# Reworking a minibinder against a Solibacillus peptidylprolyl isomerase

The starting design is a 93-residue minibinder that sits against its target, a peptidylprolyl isomerase from an unclassified Solibacillus, by pairing strands backbone to backbone.

Target: MRRILFLGLLTLFLLTGCNSSTLSFSEIENVPKNVQSTINTDNTLQLIYKDENSYYVVFHSSGIVTGNVVFTDRTLTIQFEVQDEDKHPLKQHVYILERDPVQEMIAVTVNGKSTHFDNFTTGL

Starting design: SKFVIQRKEPAEVTINIVKDGEDGQYGLYLDGIGPLKILVDELLTEKEVKKVVKKAEELKKENPDAEVKIKEEDGDIEIKIKADKLKFEVDLN

Structure prediction before any mutation:
Amino acid sequence: MRRILFLGLLTLFLLTGCNSSTLSFSEIENVPKNVQSTINTDNTLQLIYKDENSYYVVFHSSGIVTGNVVFTDRTLTIQFEVQDEDKHPLKQHVYILERDPVQEMIAVTVNGKSTHFDNFTTGL
Amino acid sequence: SKFVIQRKEPAEVTINIVKDGEDGQYGLYLDGIGPLKILVDELLTEKEVKKVVKKAEELKKENPDAEVKIKEEDGDIEIKIKADKLKFEVDLN
Repeated sequence: MRRILFLGLLTLFLLTGCNSSTLSFSEIENVPKNVQSTINTDNTLQLIYKDENSYYVVFHSSGIVTGNVVFTDRTLTIQFEVQDEDKHPLKQHVYILERDPVQEMIAVTVNGKSTHFDNFTTGL
Repeated sequence: SKFVIQRKEPAEVTINIVKDGEDGQYGLYLDGIGPLKILVDELLTEKEVKKVVKKAEELKKENPDAEVKIKEEDGDIEIKIKADKLKFEVDLN
């Protein structure tokens, strides 16, 4: 019984240590007014520094957008998948990215293609 | 393609242009937009690199209150920009 508890406890520690409990990427509907004032529809991809552990990510698209984040090799990659591009009205998508200190770099892809943010904003 | 850096507070932004192992190909990275290093582009040409540097030199000349330092070492370029407010825009057409 003690060996089973020890192995179970060790497994829990390993799982907790391997997973960042603070990493998340969530779309928001209610964009704060000060954030909205920095957003320009002429920008396709905008990265806005919010605070030490968080960013806003803005994506304008005329398709059906799915957003995800993956972490590999110390890089956070924001992955956007877009279907039916140019078949829907242009829509503003706003996400909050929350990170932890183990990430060193951020990058973005659209439909698996390496892409770049066209606006970088600080000082909300 | 175009990229814009906007800062509304005094701070320093560093643009790092790093030569790839292949001649004439560069990566562009930003520091100072939060704690994460930002990959902007990994397939810049030498012509595009010259546009970024030229724009930084224009910023320095047109904004004497901004501190702009351009350092080249071993084919890599480091551009440090410190200003009260910054809008740095480069068109990489």

In the binder's first strand, V4 and Q6 hydrogen-bond along target D118, F120 and T122. In its fourth, K37 and L39 pair with the target's E104 to I106 stretch. Binder F3, L30, I33, I38 and V40 gather around target F120, while the loop carrying P35 and L36 meets target Y49, Y55 and R99.

All structures and binding effects here are computed estimates that await experimental testing. Each step makes replacements in the parent, the best binder so far.

## I to H at position 5, G to N at position 34

What do polar side chains do at these lightly engaged positions?

Prediction: The variant scores far below the parent. Binder I5 only grazes target F120, and G34 grazes target Y49 and Y55. The variant cannot be placed reliably, so contacts offer no explanation.

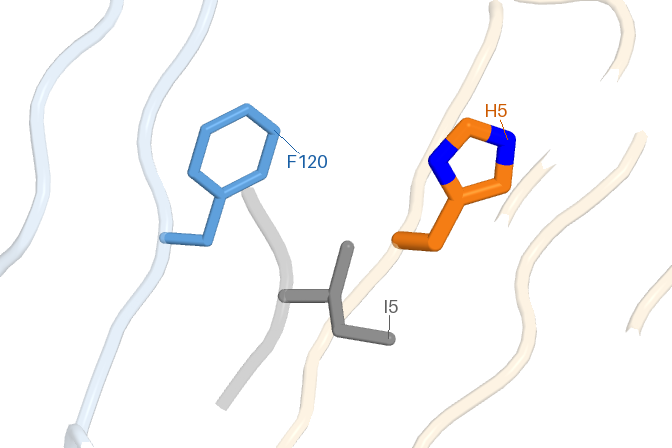
I to H at position 5 beside target F120, with the old side chain gray, the new orange and the target blue. Only one of the repeated predictions is pictured each time, with dashes for its possible hydrogen bonds; the discussion ignores those that don't recur across predictions.

## Y to R at position 29, I to V at position 33

How does a charged third strand fare alongside a smaller loop residue?

Prediction: Modelled affinity decreases sharply. Binder Y29 rests on target M105, and I33 on target F120 and T122. No dependable pose emerges afterward, though both replacements plausibly reduce hydrophobic cover.

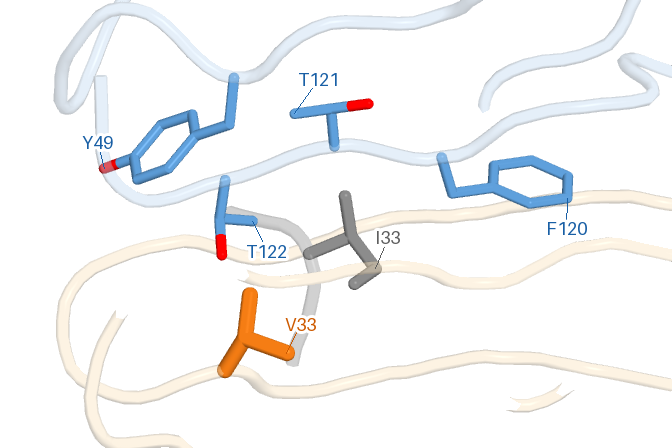
I to V at position 33, overlaid on the parent's pose, near target F120 and T122.

## L to Y at position 36, V to L at position 40

What follows from enlarging a loop residue and a fourth-strand residue?

Prediction: The design scores far below the parent. Binder Y36 hydrogen-bonds to target R99 but loses leucine's contacts with target Q103, E104 and M105. Binder L40 still touches target F120, while binder F3 leaves it, suggesting crowding.

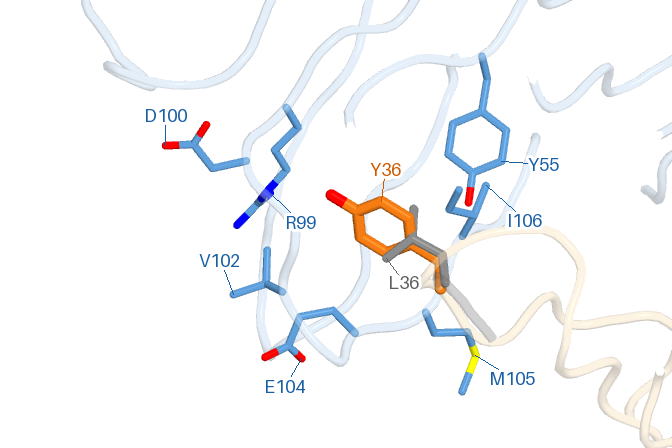
L to Y at position 36 among target Y55, R99 and I106.

## L to N at position 36, D to M at position 41

What if the loop becomes more polar and the fourth strand less so?

Prediction: Computed affinity increases, and both replacements carry forward. Binder N36 adds hydrogen bonds to target Y55, R99 and the Q103 backbone, which leucine's side chain cannot make. Binder M41 lies against target H116, which aspartate hardly reaches. Either improvement in fit could be responsible.

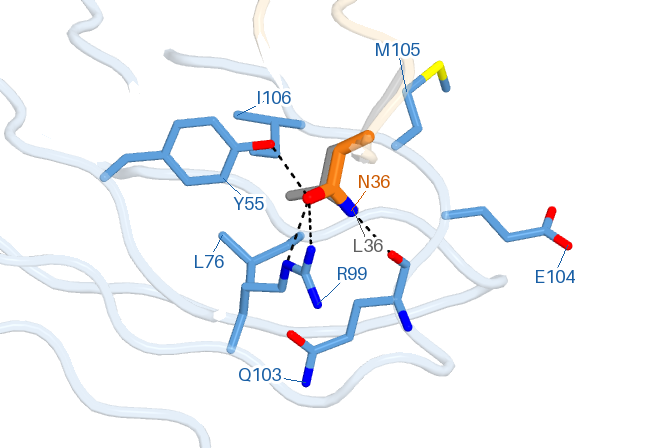
L to N at position 36 among target Y55, R99 and Q103.

## K to E at position 2, E to H at position 9

How does the binder respond to altered charges at either end of its first strand?

Prediction: It scores below the parent. Binder E2 lacks the backbone hydrogen bond that K2 makes to target H116, while H9 touches target G123 as glutamate does. Their effects cannot be separated here.

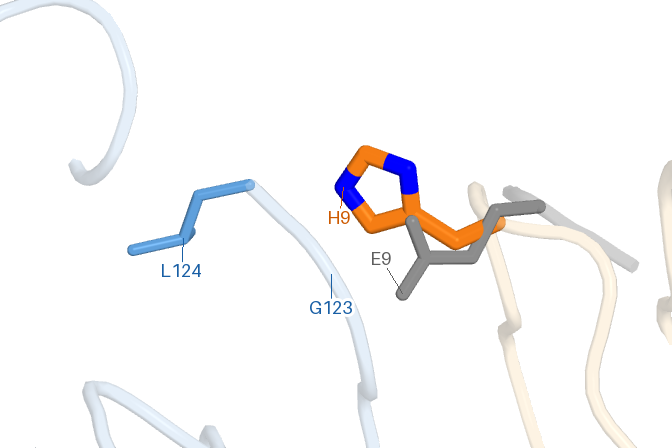
E to H at position 9 beside target G123 and L124.

## K to T at position 2, K to V at position 37

What happens when two strand lysines give way to short, branched residues?

Prediction: Expected affinity decreases greatly. Binder V37 touches target Y55 but gives up lysine's backbone pairing with target E104 and I106, and T2 loses the bond to target H116. Disturbed strand pairing is a plausible cause.

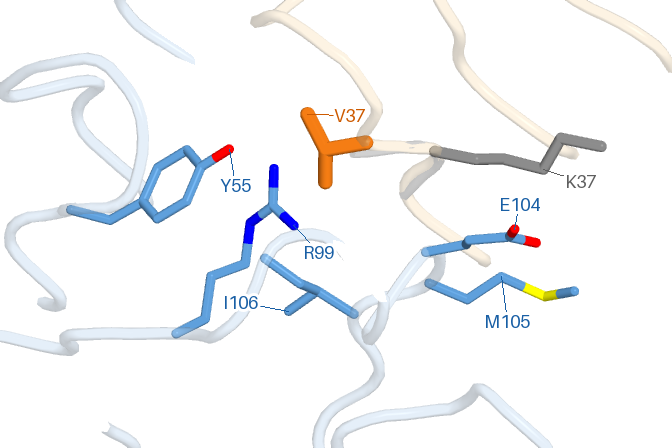
K to V at position 37 near target Y55, E104 and I106.

## P to F at position 35, K to L at position 37

How do large hydrophobic residues fare where the loop enters the fourth strand?

Prediction: This pair scores far below the parent. Binder P35 originally leans on target Y49, and K37 on target M105. The variant's placement is too uncertain to show what becomes of either contact.

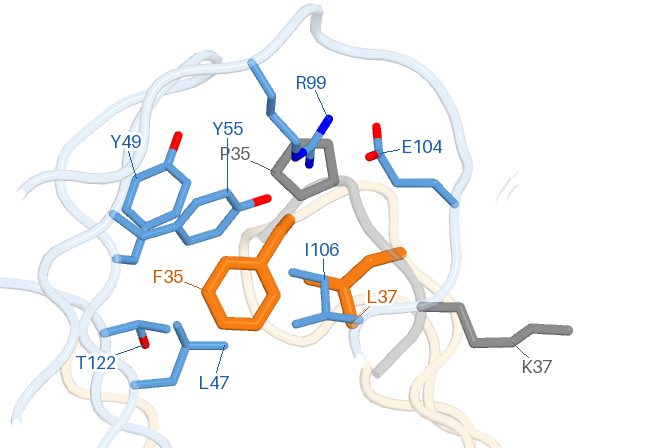
P to F at position 35 and K to L at position 37, near target Y49, Y55 and E104.

## G to I at position 34, P to F at position 35

What does exchanging the loop's glycine and proline for bulkier residues do?

Prediction: Modelled affinity decreases steeply. Binder I34 gains contact with target Y49 and T122, and F35 trades target Y49 for L47, Y55 and T122. However, binder N36 loses its hydrogen bonds to target Y55, and I33 leaves target F120, suggesting a distorted loop.

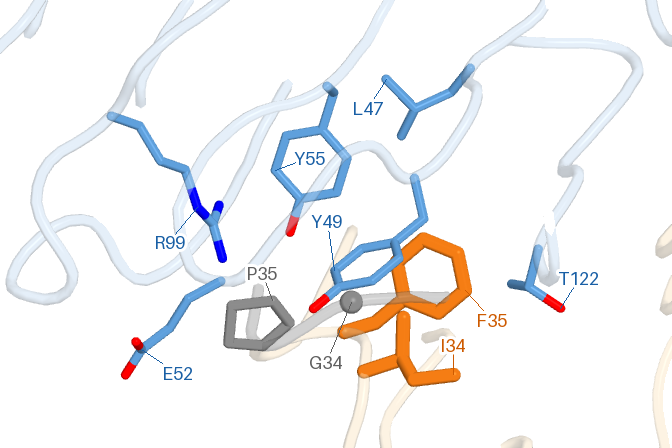
G to I at position 34 and P to F at position 35, near target Y49, Y55 and T122.

## F to K at position 3, I to W at position 33

What if one neighbor of target F120 becomes charged and another grows?

Prediction: The result scores below the parent. Binder K3 loses phenylalanine's packing against target D118 and F120. Binder W33 keeps target F120 and adds T121, but the pose shifts, and the added contact apparently does not compensate.

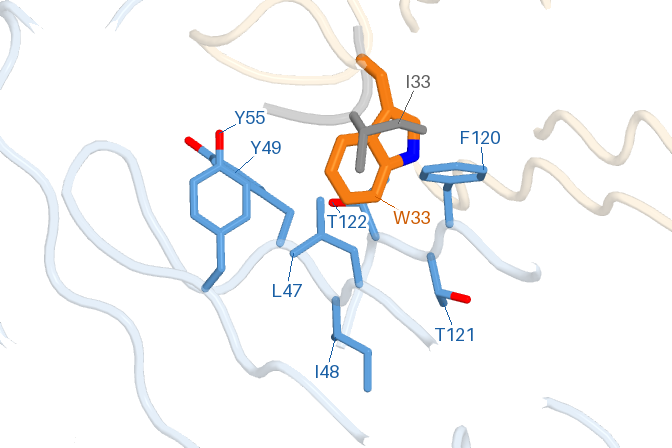
I to W at position 33 beside target F120 and T121.

## L to M at position 30, G to S at position 34

How does the interface take a flexible methionine and an added hydroxyl?

Prediction: Computed affinity decreases substantially. Binder M30 stays on target F120, and S34 presses closer to target Y49 and Y55, hydrogen-bonding to the latter. Binder N36 loses its backbone bond to that tyrosine, so the loop may need glycine's small size or flexibility.

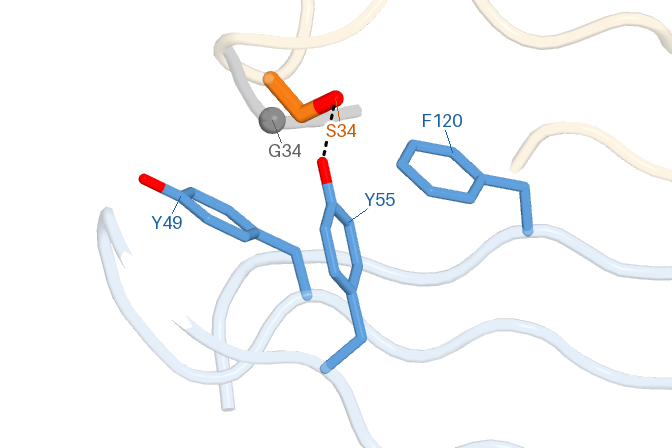
G to S at position 34 beside target Y49 and Y55.

## K to S at position 8, L to V at position 30

What comes of shortening a loop residue and a third-strand residue?

Prediction: The variant scores far below the parent. Binder S8 swaps packing against target G123 for a hydrogen bond to its backbone. Binder V30 no longer reaches target F120, possibly leaving a hydrophobic gap.

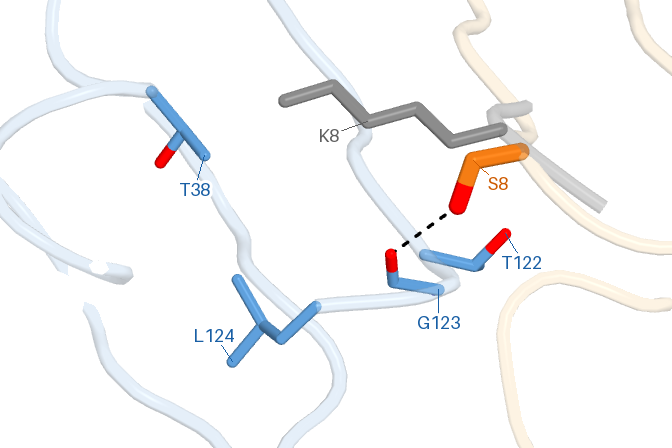
K to S at position 8 near target T38 and G123.

## K to E at position 2, R to M at position 7

What happens when the first strand gives up two positive side chains?

Prediction: The design scores far above the parent and takes its place. Binder M7 settles against target T122, which arginine only brushes. Nearby, binder K8 gains a hydrogen bond to target T38 and contact with T121, while E9 packs against target T122. Binder E2 again loses the bond to target H116. Since E2 also appears in a lower-scoring variant, methionine is the likelier contributor, though it is never tested alone.

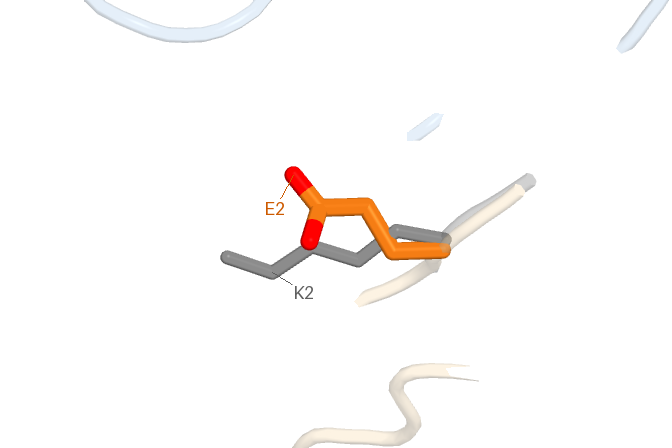
K to E at position 2, with no target residue close enough to draw.

## I to K at position 38, E to K at position 46

How do lysines fare in the fourth strand and first helix?

Prediction: Expected affinity decreases sharply. Binder K38 meets target E104 and M105, abandoning isoleucine's contacts with target L47 and F120, a patch probably unsuited to charge. Binder position 46 makes no lasting contact either way.

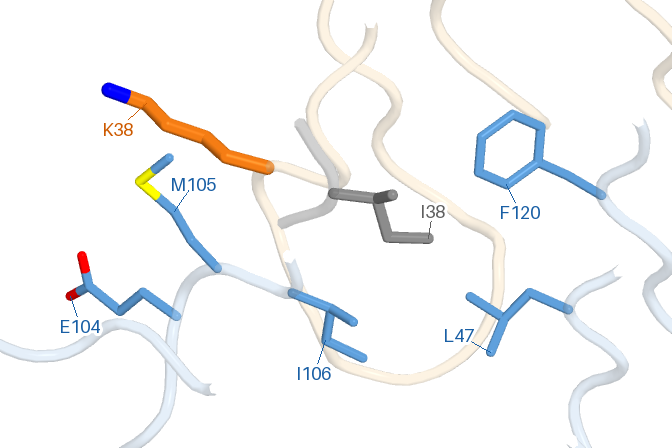
I to K at position 38 among target L47, M105 and F120.

## I to F at position 38, V to K at position 40

What do an aromatic ring and a charge do in the fourth strand?

Prediction: Together they score far below the parent. Binder F38 keeps isoleucine's partners and adds target Y55, I106 and F117, while K40 leaves target F120 for H116. Crowding by the ring or loss of valine's packing could explain it.

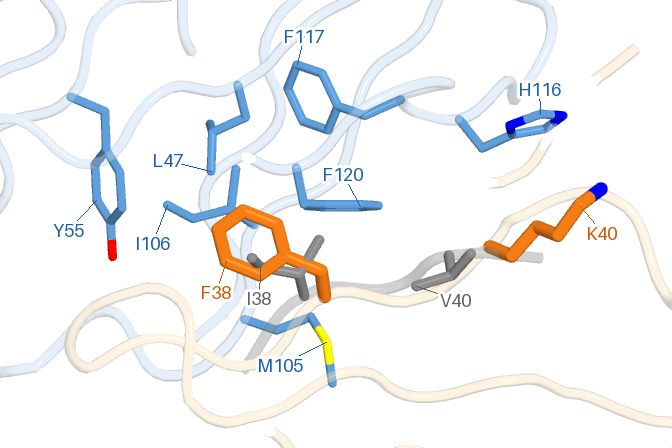
I to F at position 38 and V to K at position 40, near target L47, H116 and F120.

## A to F at position 11, I to L at position 38

What if the second strand gains a ring and the fourth changes its branching?

Prediction: There is a large decrease in modelled affinity. Binder F11 reaches target Y49 and T122, where alanine makes little contact, and L38 adds target I106. Yet binder F3 loses target D118 and F120, so new contacts may displace existing ones.

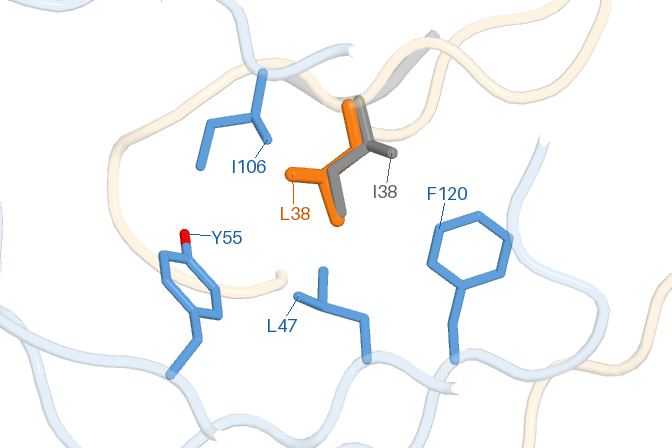
I to L at position 38 among target L47, I106 and F120.

## L to N at position 30, P to V at position 35

How does a third-strand amide combine with a valine in the loop?

Prediction: The combination scores far below the parent. Binder N30 still touches target F120, but an amide likely suits that ring less than leucine does. Binder V35 meets target E52 instead of Y49 and R99.

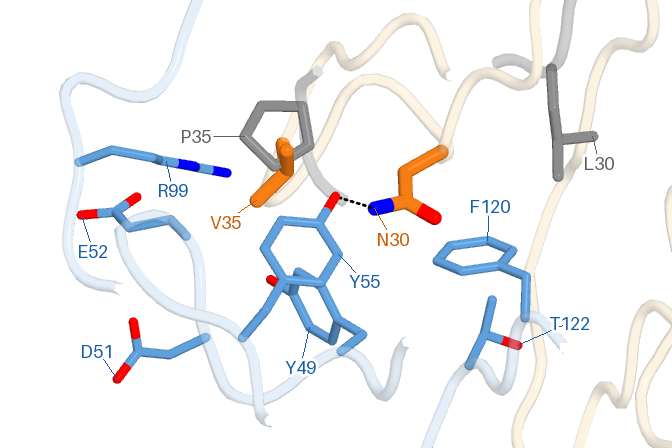
L to N at position 30 and P to V at position 35, near target Y49, E52 and F120.

## E to A at position 2, I to V at position 5

What does trimming two first-strand side chains do?

Prediction: Computed affinity is essentially unchanged, and the parent stays. Before and after, binder position 2 only skims target H116 and D118, and position 5 skims target F120, which may explain the tolerance.

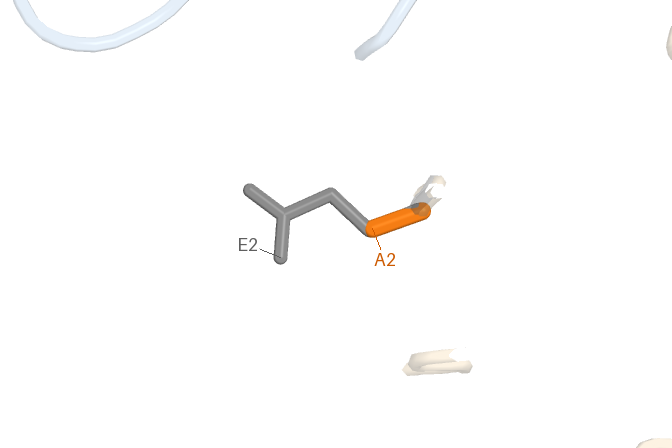
E to A at position 2, with no target residue near enough to show.

## E to P at position 9, I to V at position 33

What follows from stiffening one loop and trimming another?

Prediction: The variant scores below the parent. Binder P9 loses glutamate's hydrogen bonds to target T122 and G123, and neighboring K8 loses its bonds to target T38 and T122. Binder V33 keeps target F120 and T122 but drops Y55 and T121. Either loop could account for the decline.

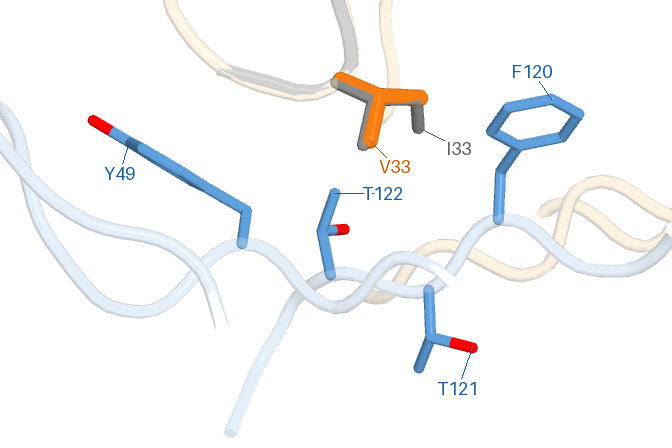
I to V at position 33 beside target F120, T121 and T122.

## G to E at position 34, N to A at position 36

How does the loop fare with an acid added and an amide removed?

Prediction: Expected affinity decreases greatly. Binder E34 finds no stable partner, and A36 only grazes target Y55, R99 and E104, to which asparagine hydrogen-bonds. Losing those bonds or the glycine could each matter.

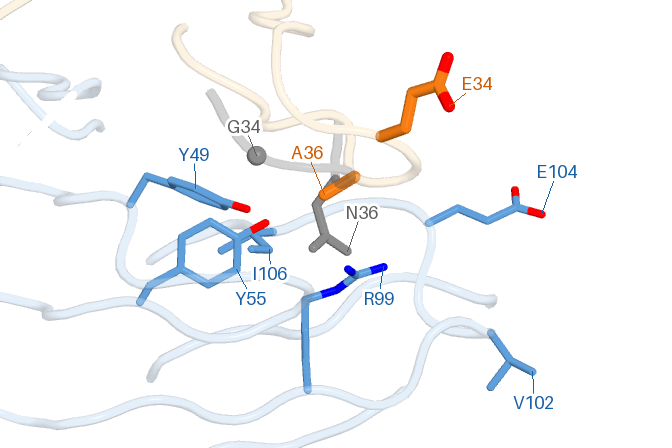
G to E at position 34 and N to A at position 36, near target Y55, R99 and E104.

## The resulting design

The best design overall scores far above the start in predicted affinity. It carries K to E at position 2, R to M at position 7, L to N at position 36 and D to M at position 41.

Final design: SEFVIQMKEPAEVTINIVKDGEDGQYGLYLDGIGPNKILVMELLTEKEVKKVVKKAEELKKENPDAEVKIKEEDGDIEIKIKADKLKFEVDLN

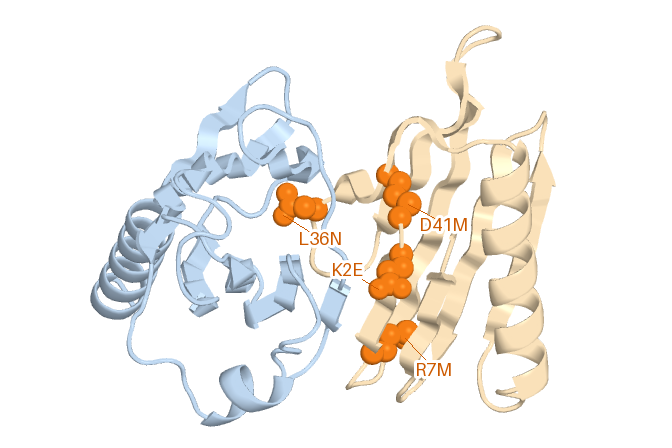
The final complex, with the target pale blue, the binder pale orange and side chains that differ from the start as orange spheres.

## What this target wants from a binder

The predictions favor backbone pairing through binder V4, Q6, K37 and L39, with hydrophobic F3, L30, I33, I38 and V40 surrounding target F120. They also favor methionines at binder positions 7 and 41, against target T122 and H116, and hydrogen bonding from binder K8 and E9. The loop facing target Y49, Y55 and R99 does best with glycine, proline and a compact amide at positions 34 to 36. Because replacements come in pairs, these individual preferences remain inferences.

The predictions argue against adding charge or changing side-chain shape around target F120, replacing the loop's glycine or proline, and gaining new contacts at the expense of strand pairing.